Student: The target is a bacterial VRR-NUC domain-containing protein, possibly just one domain of it: MLEKDIEQYLVKRCKALGWLCPKFTSPGRRSVPDRIVIMPDARIAFVELKRGTIKASKAQAYEHDKLRKLGHLVFVIGSCQGVDRFIGEMS

The starting design is an 89-residue minibinder: NAKKYIKKLKKLEKKIDKLEKKIKKMKKDGDDDDEKEKFVKQLLKLIMKALKVKFEGEESVSEEDRRKVMKAYRKAIRKLFKAMQVLEQ

Modelled complex:
Amino acid sequence: MLEKDIEQYLVKRCKALGWLCPKFTSPGRRSVPDRIVIMPDARIAFVELKRGTIKASKAQAYEHDKLRKLGHLVFVIGSCQGVDRFIGEMS
Amino acid sequence: NAKKYIKKLKKLEKKIDKLEKKIKKMKKDGDDDDEKEKFVKQLLKLIMKALKVKFEGEESVSEEDRRKVMKAYRKAIRKLFKAMQVLEQ
């Protein structure tokens, strides 16, 4: 299963729930999470998509750590089952 | 002192309101993909600012004042959610 397939599944599940799932960008910063999930109750979560057992790179891990230290939720999701677990945890 | 964090969050609310008006005008005049991408980036930048203010306020204020900061934060994020929905229509 390709990373894009997992990403498409996340987007589809979010749309069905009324959650926003735009691509995340940050000017001047590389290795930021792929998406930010925005829920109607004002919760947000950053999502990094990685195929299977592939782990975040050192640069990605550094950016995730910075976000977590600021109190942000950061998830690394490697499967459609991981997307379902993420949704269940946020629901 | 919660007052400064609430003031910052209210300033962000006003910026979000201004962006929503511009977004609605764009939608009325016809969608432009380049302009939509610019609005998304601006709204994401405002999310990051609001989250920073929220977490700084939570660490710096009393339990009672934390509720006031959270109320202002949630209001700003809900307005931003609405503005993003207009973009995606």

How does it sit?

Tutor: Its second and third helices cover a largely hydrophobic patch. From helix 2, Leu44 rests on target Phe24, Ile47 on target Ile36 and Ile38, Met48 on target Phe24 and Phe46, and Leu51 and Phe55 near target His72. From helix 3, Arg74 and Ile77 meet target Ala42, while Phe81 and Met84 lie against target Leu20 and its surroundings. Every structure and binding effect here is computed, and however plausible, none is measured.

Student: The first variant pairs F55D with E63P. Binder Phe55 lies against target Leu70, Gly71 and His72, while Glu63 has no stable contact. What happens?

Tutor: It underperforms in silico, and no reliable pose emerges. Proline may disturb helix 3, but with simultaneous mutations the cause is unsettled. The starting design remains our working design.

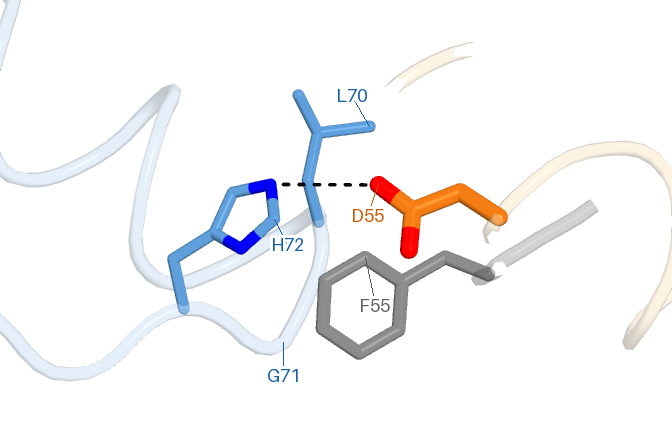
Close-up of F55D near target Leu70, Gly71 and His72, with the old side chain gray, the new one orange and target residues blue. The close-ups each come from a single predicted structure, whose polar contacts are dashed; some don't hold up in repeat predictions, and the text doesn't count them.

Student: What about I77V with R78L? Binder Ile77 sits on target Ala42, and Arg78 grazes target Pro40 and Asp41.

Tutor: It ranks about level, so neither is kept. Val77 and Leu78 both rest on target Ala42, while binder Ile47 loses target Ile38. Small gains and losses may cancel.

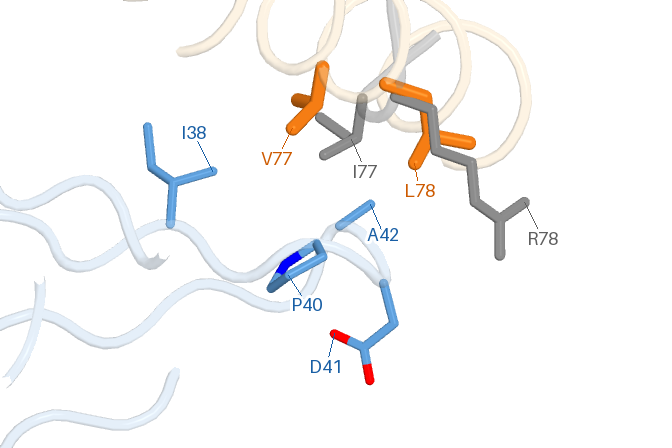
I77V and R78L beside target Ile38, Pro40, Asp41 and Ala42.

Student: Next come L44S and R74L, at the binder residues covering target Phe24 and Ala42, respectively.

Tutor: The modelled interaction gets weaker, with no dependable placement, and both are dropped. A small, polar serine probably covers an aromatic ring poorly, though losing the arginine could also matter.

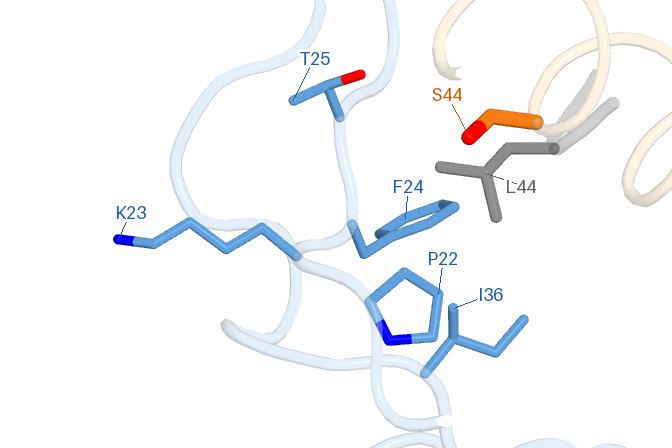
L44S with target Pro22, Lys23, Phe24, Thr25 and Ile36.

Student: And M84L alone? Binder Met84 touches target Leu20 and Pro22.

Tutor: Predicted affinity is essentially unchanged, and Met84 stays. Leucine holds target Leu20 but not Pro22, so in this setting the shorter hydrophobic side chain seems adequate.

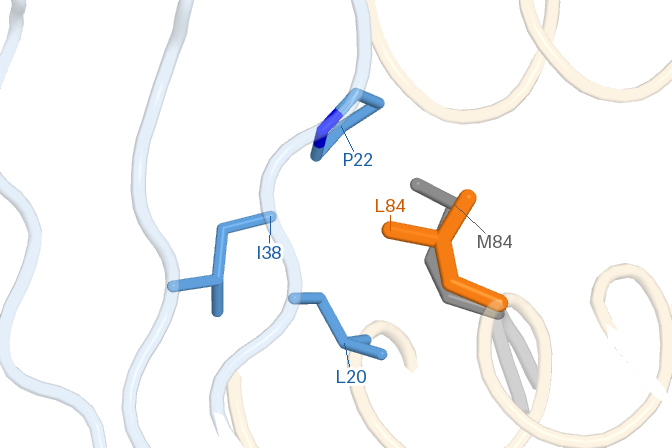
M84L near target Leu20, Pro22 and Ile38.

Student: Take M48L with F55L. Binder Met48 lies on target Phe24 and Phe46, and Phe55 spans target Leu70 to His72.

Tutor: The ranking hardly moves, and we keep neither. Leu48 only brushes the target's phenylalanines, and Leu55 retains just target Leu70. Apparently those contacts can thin out at little cost.

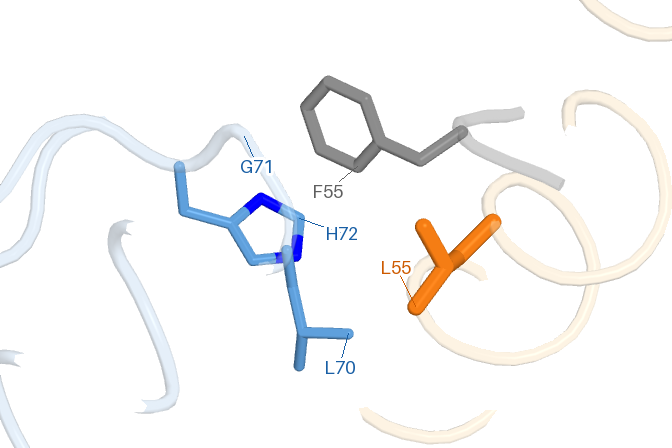
F55L facing target Leu70, Gly71 and His72.

Student: What if L51M accompanies F55D? Binder Leu51 meets target Ile44 and His72, and Phe55 covers target Leu70 to His72.

Tutor: This performs on a par with the working design and is set aside. Met51 adds target Phe46 to the leucine's contacts, and Asp55 trades its packing for a hydrogen bond to target His72. Aspartate can therefore be tolerated here, which points toward proline as the first variant's problem.

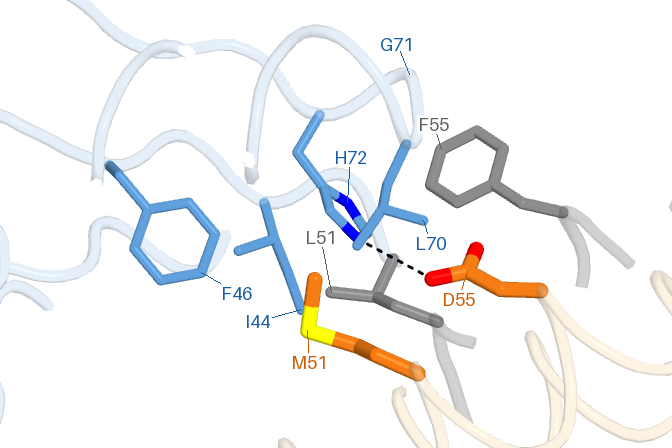
L51M and F55D among target Ile44, Phe46, Leu70, Gly71 and His72.

Student: How does R78Y fare, given that binder Arg78 only skims target Pro40 and Asp41?

Tutor: It is predicted to weaken binding, so it is discarded. The binder has no trustworthy pose. Since leucine was accepted here alongside I77V, I suspect the bulky ring fits badly.

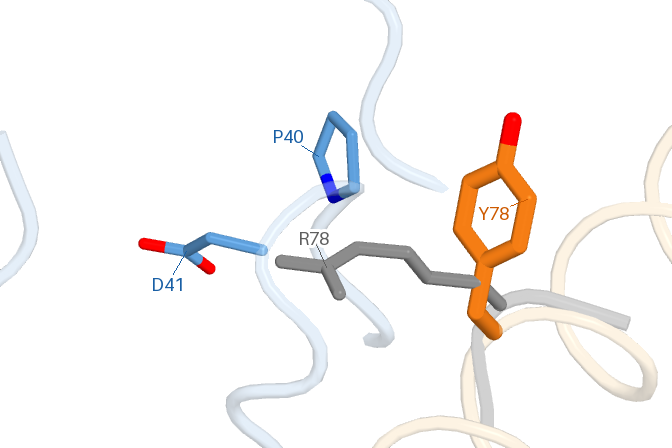
R78Y next to target Pro40 and Asp41.

Student: Now I47V joins L51M. Binder Ile47 contacts target Ile36 and Ile38, and Leu51 contacts target Ile44 and His72.

Tutor: The pair outperforms in silico, and both enter the working design. Val47 only grazes target Ile36 and Ile44, while Met51 lies on target Phe46 and His72. Binder Lys54 gains a hydrogen bond to target Leu70's backbone, and Phe55 leaves target His72. A smaller residue beside a flexible one may let helix 2 settle differently, but neither earns the credit alone.

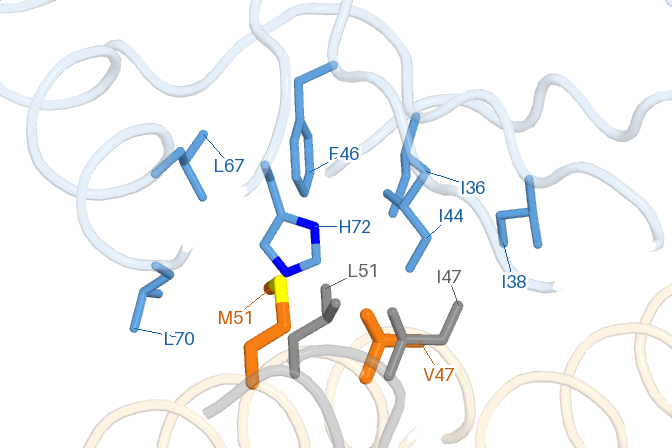
L51M and I47V with target Ile36, Ile38, Ile44, Phe46, Leu67, Leu70 and His72.

Student: What do R74W and L80V do? Binder Arg74 rests on target Ala42, and Leu80 lightly touches target Ile38.

Tutor: That variant ranks lower and is not kept. Trp74 still meets target Ala42, but Val80 has no lasting contact, and binder Lys54 loses its hydrogen bond. The ring seems to offer nothing new, while the shorter valine may leave a gap.

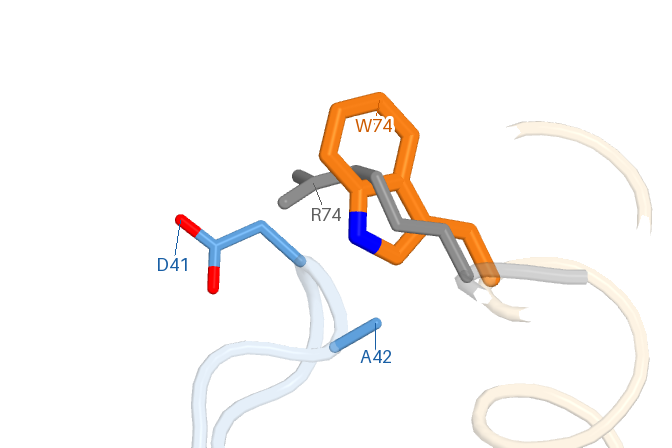
R74W beside target Asp41 and Ala42.

Student: Consider G57A with F81Y. Binder Gly57 has no regular partner, whereas Phe81 nestles against target Leu20, Ile38, Met39 and Pro40.

Tutor: Predicted affinity is higher, and both carry forward. Tyr81 preserves the ring's contacts, also touches target Gly18 and hydrogen-bonds to its backbone, although binder Lys54's bond disappears. The hydroxyl is an appealing explanation, but Ala57, still without a partner, could help by stabilizing helix 2.

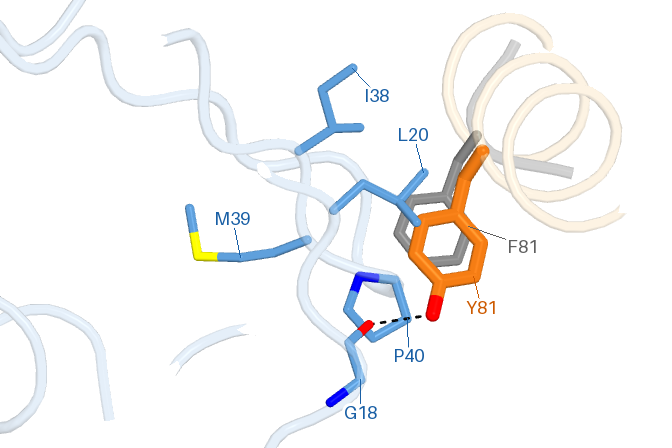
F81Y among target Gly18, Leu20, Ile38, Met39 and Pro40.

Student: Then M48Q with F55H? Binder Met48 covers target Phe24 and Phe46, and Phe55 now rests just on target Leu70.

Tutor: The modelled interaction is about as strong as before, so we retain neither. Gln48 keeps target Phe24, loses Phe46 and hydrogen-bonds to target Ser26. His55 stays on target Leu70 and bonds to its backbone. Polar contacts may compensate for reduced hydrophobic ones.

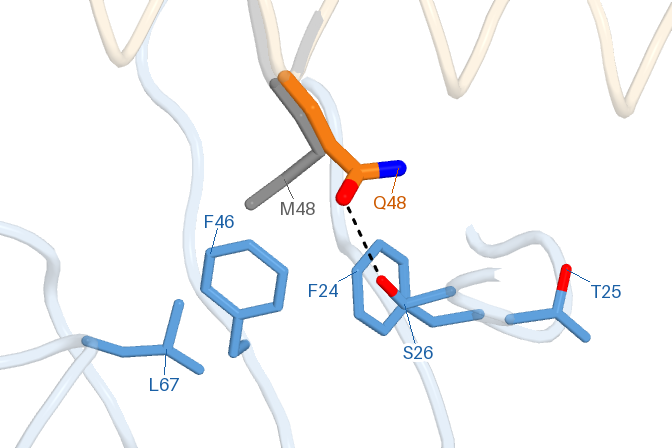
M48Q with target Phe24, Thr25, Ser26, Phe46 and Leu67.

Student: What about F55D by itself, replacing that binder ring on target Leu70?

Tutor: It makes no clear difference in silico, and Phe55 stays. Asp55 touches target Leu70 and hydrogen-bonds to His72, apparently an even exchange for the ring.

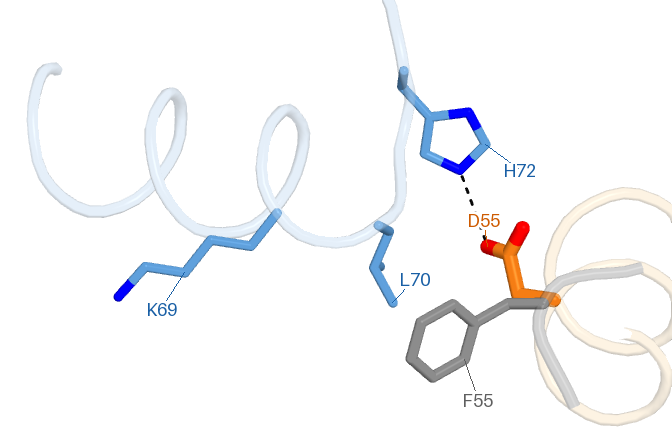
F55D near target Lys69, Leu70 and His72.

Student: Next are L80T and E88F. Binder Leu80 brushes target Ile38, and Glu88 brushes target Leu20 and Pro22.

Tutor: Predicted affinity is far lower, and both are rejected. Neither new residue holds a contact, and binder Tyr81 stops packing against target Gly18. Those losses look small for such a drop. Threonine and valine both favor helices less than leucine, so position 80 may matter structurally, though it never changes alone.

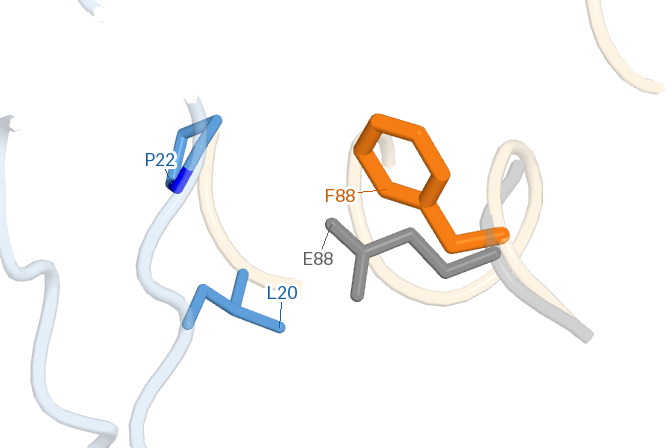
E88F alongside target Leu20 and Pro22.

Student: Suppose F55D comes with R78I. Binder Phe55 sits on target Leu70, and Arg78 skims target Pro40, Asp41 and Ala42.

Tutor: Together they are predicted to strengthen binding, and the working design takes both. Asp55 hydrogen-bonds to target His72, while Ile78 just grazes target Pro40 and Ala42. Because F55D alone was neutral on the same background, isoleucine or the combination seems responsible, although its light contacts don't reveal why.

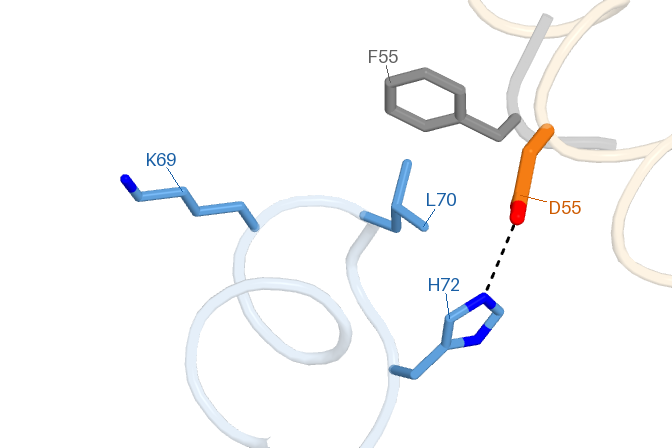
F55D in the neighborhood of target Lys69, Leu70 and His72.

Student: And L44A with Q85Y? At this point binder Leu44 only lightly meets target Pro22, Lys23 and Ile36, and Gln85 grazes target Leu20.

Tutor: It underperforms badly in silico, with no convincing pose, so neither is adopted. As with serine, shrinking position 44 may remove useful hydrophobic bulk, but a large ring at 85 could be the problem too.

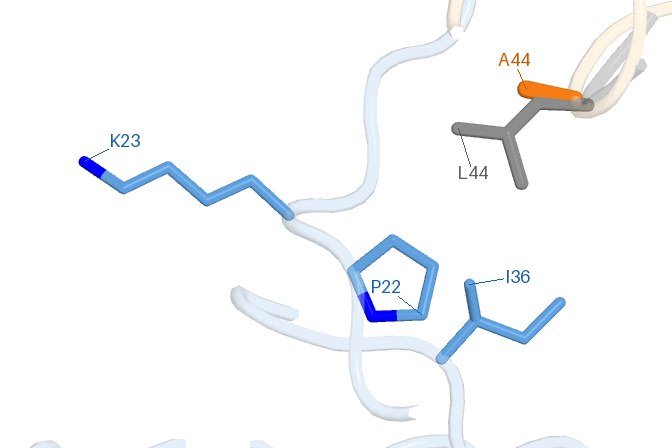
L44A, with the variant laid onto the earlier design's pose, near target Pro22, Lys23 and Ile36.

Student: How about V40W and R74K? Binder Val40 has a faint contact with target Pro22, and Arg74 leans on target Ala42.

Tutor: It ranks much the same, leaving the working design as it is. Trp40 settles onto target Pro22, Lys74 keeps target Ala42, and binder Met84 picks up target Ile38. Lysine plausibly stands in for arginine, and the extra packing brings no evident benefit.

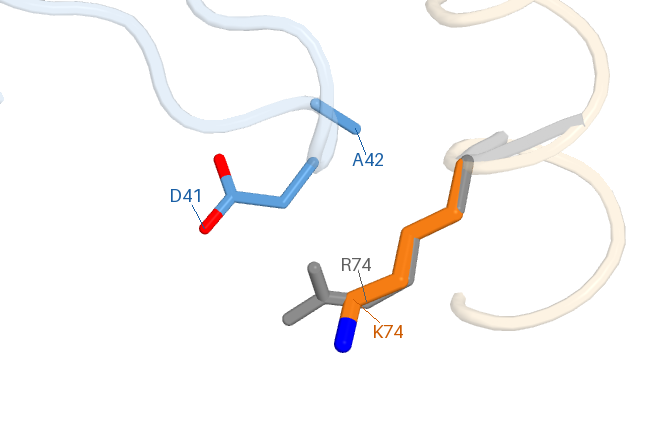
R74K next to target Asp41 and Ala42.

Student: What does M84L do on this background, where binder Met84 rests on target Leu20?

Tutor: The modelled interaction gets stronger, and Leu84 is carried forward. It keeps target Leu20, and binder Leu44 now sits against target Pro22. The same mutation was neutral earlier, so its value seems to depend on the intervening changes, perhaps through a subtle shift in how the helices lie.

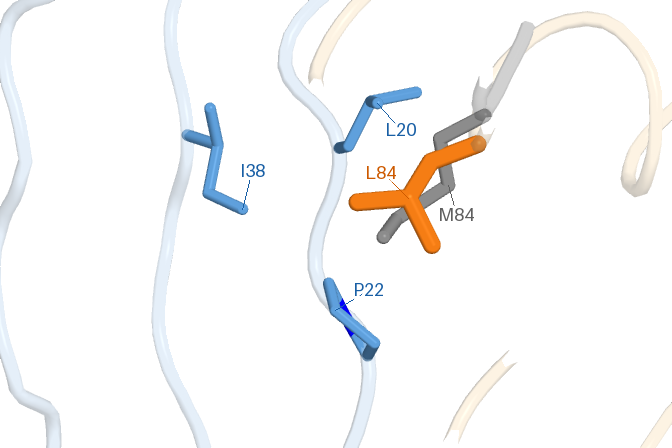
M84L facing target Leu20, Pro22 and Ile38.

Student: Take M51F with Q85H. Binder Met51 fits against target Ile44, Phe46 and His72, while Gln85 skims target Leu20.

Tutor: This ranks far lower and is dropped. Phe51 keeps the same partners and His85 lies on target Leu20, but binder Met48 loses target Phe46. A rigid ring at 51 may crowd its neighbor, although both variants with a ring at 85 also fare poorly.

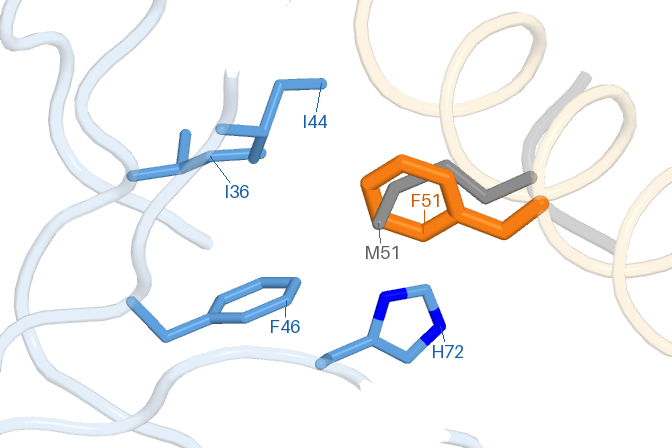
M51F among target Ile36, Ile44, Phe46 and His72.

Student: And M51L with L84Q? Binder Met51 contacts target Ile44, Phe46 and His72, and Leu84 covers target Leu20.

Tutor: They are predicted to weaken binding sharply, with no credible pose, and neither is kept. Leucine served at 51 in the starting design, so I suspect the polar glutamine against target Leu20. Still, Leu51 might suit the present surroundings less well.

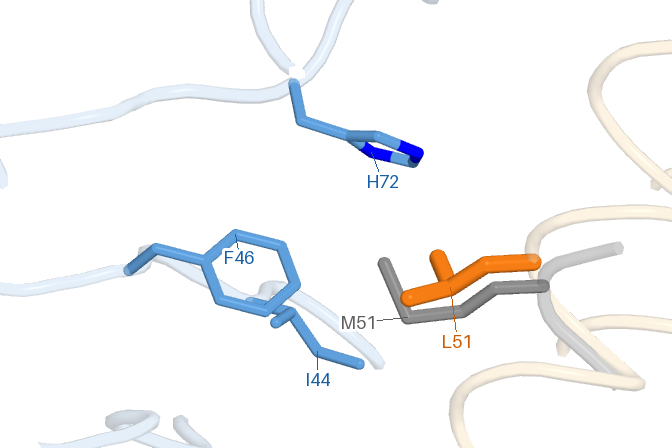
M51L beside target Ile44, Phe46 and His72.

Student: Which design is best overall?

Tutor: The working design, with I47V, L51M, F55D, G57A, R78I, F81Y and M84L. It ranks far higher than the start, and its interface is predicted with confidence.

Its sequence is: NAKKYIKKLKKLEKKIDKLEKKIKKMKKDGDDDDEKEKFVKQLLKLVMKAMKVKDEAEESVSEEDRRKVMKAYRKAIIKLYKALQVLEQ

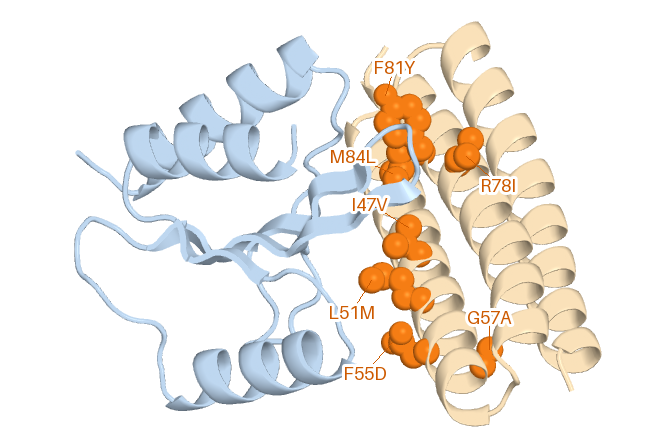
The whole final complex, with the target pale blue, the binder pale orange and side chains that differ from the start as orange spheres.

Student: So what does this target want from a binder?

Tutor: The predictions favor a hydrophobic center bordered by hydrogen bonds. On binder helix 2, that means Leu44 over target Pro22 and Phe24, Met48 over target Phe24 and Phe46, and a flexible Met51 against target Ile44, Phe46 and His72, paired with the smaller Val47. Binder Lys41 rests on target Thr25, and Asp55 bonds to target His72, though positions 48 and 55 accept several chemistries.

On helix 3, they favor Tyr81, whose ring meets target Leu20, Ile38, Met39 and Pro40 while its hydroxyl can reach target Gly18's backbone, and Leu84 on target Leu20. Binder Ile77 covers target Ala42 and Ile44. Position 74 suits a long basic residue, with arginine lying on target Ala42 and bonding to Asp41's backbone, and position 78 suits an aliphatic one such as isoleucine.

The clearest thing to avoid is tyrosine at binder position 78. The other warnings come from paired mutations and are less certain: small residues at 44 or 80, glutamine at 84, proline at 63, leucine at 74, and rings at 51, 74, 85 or 88.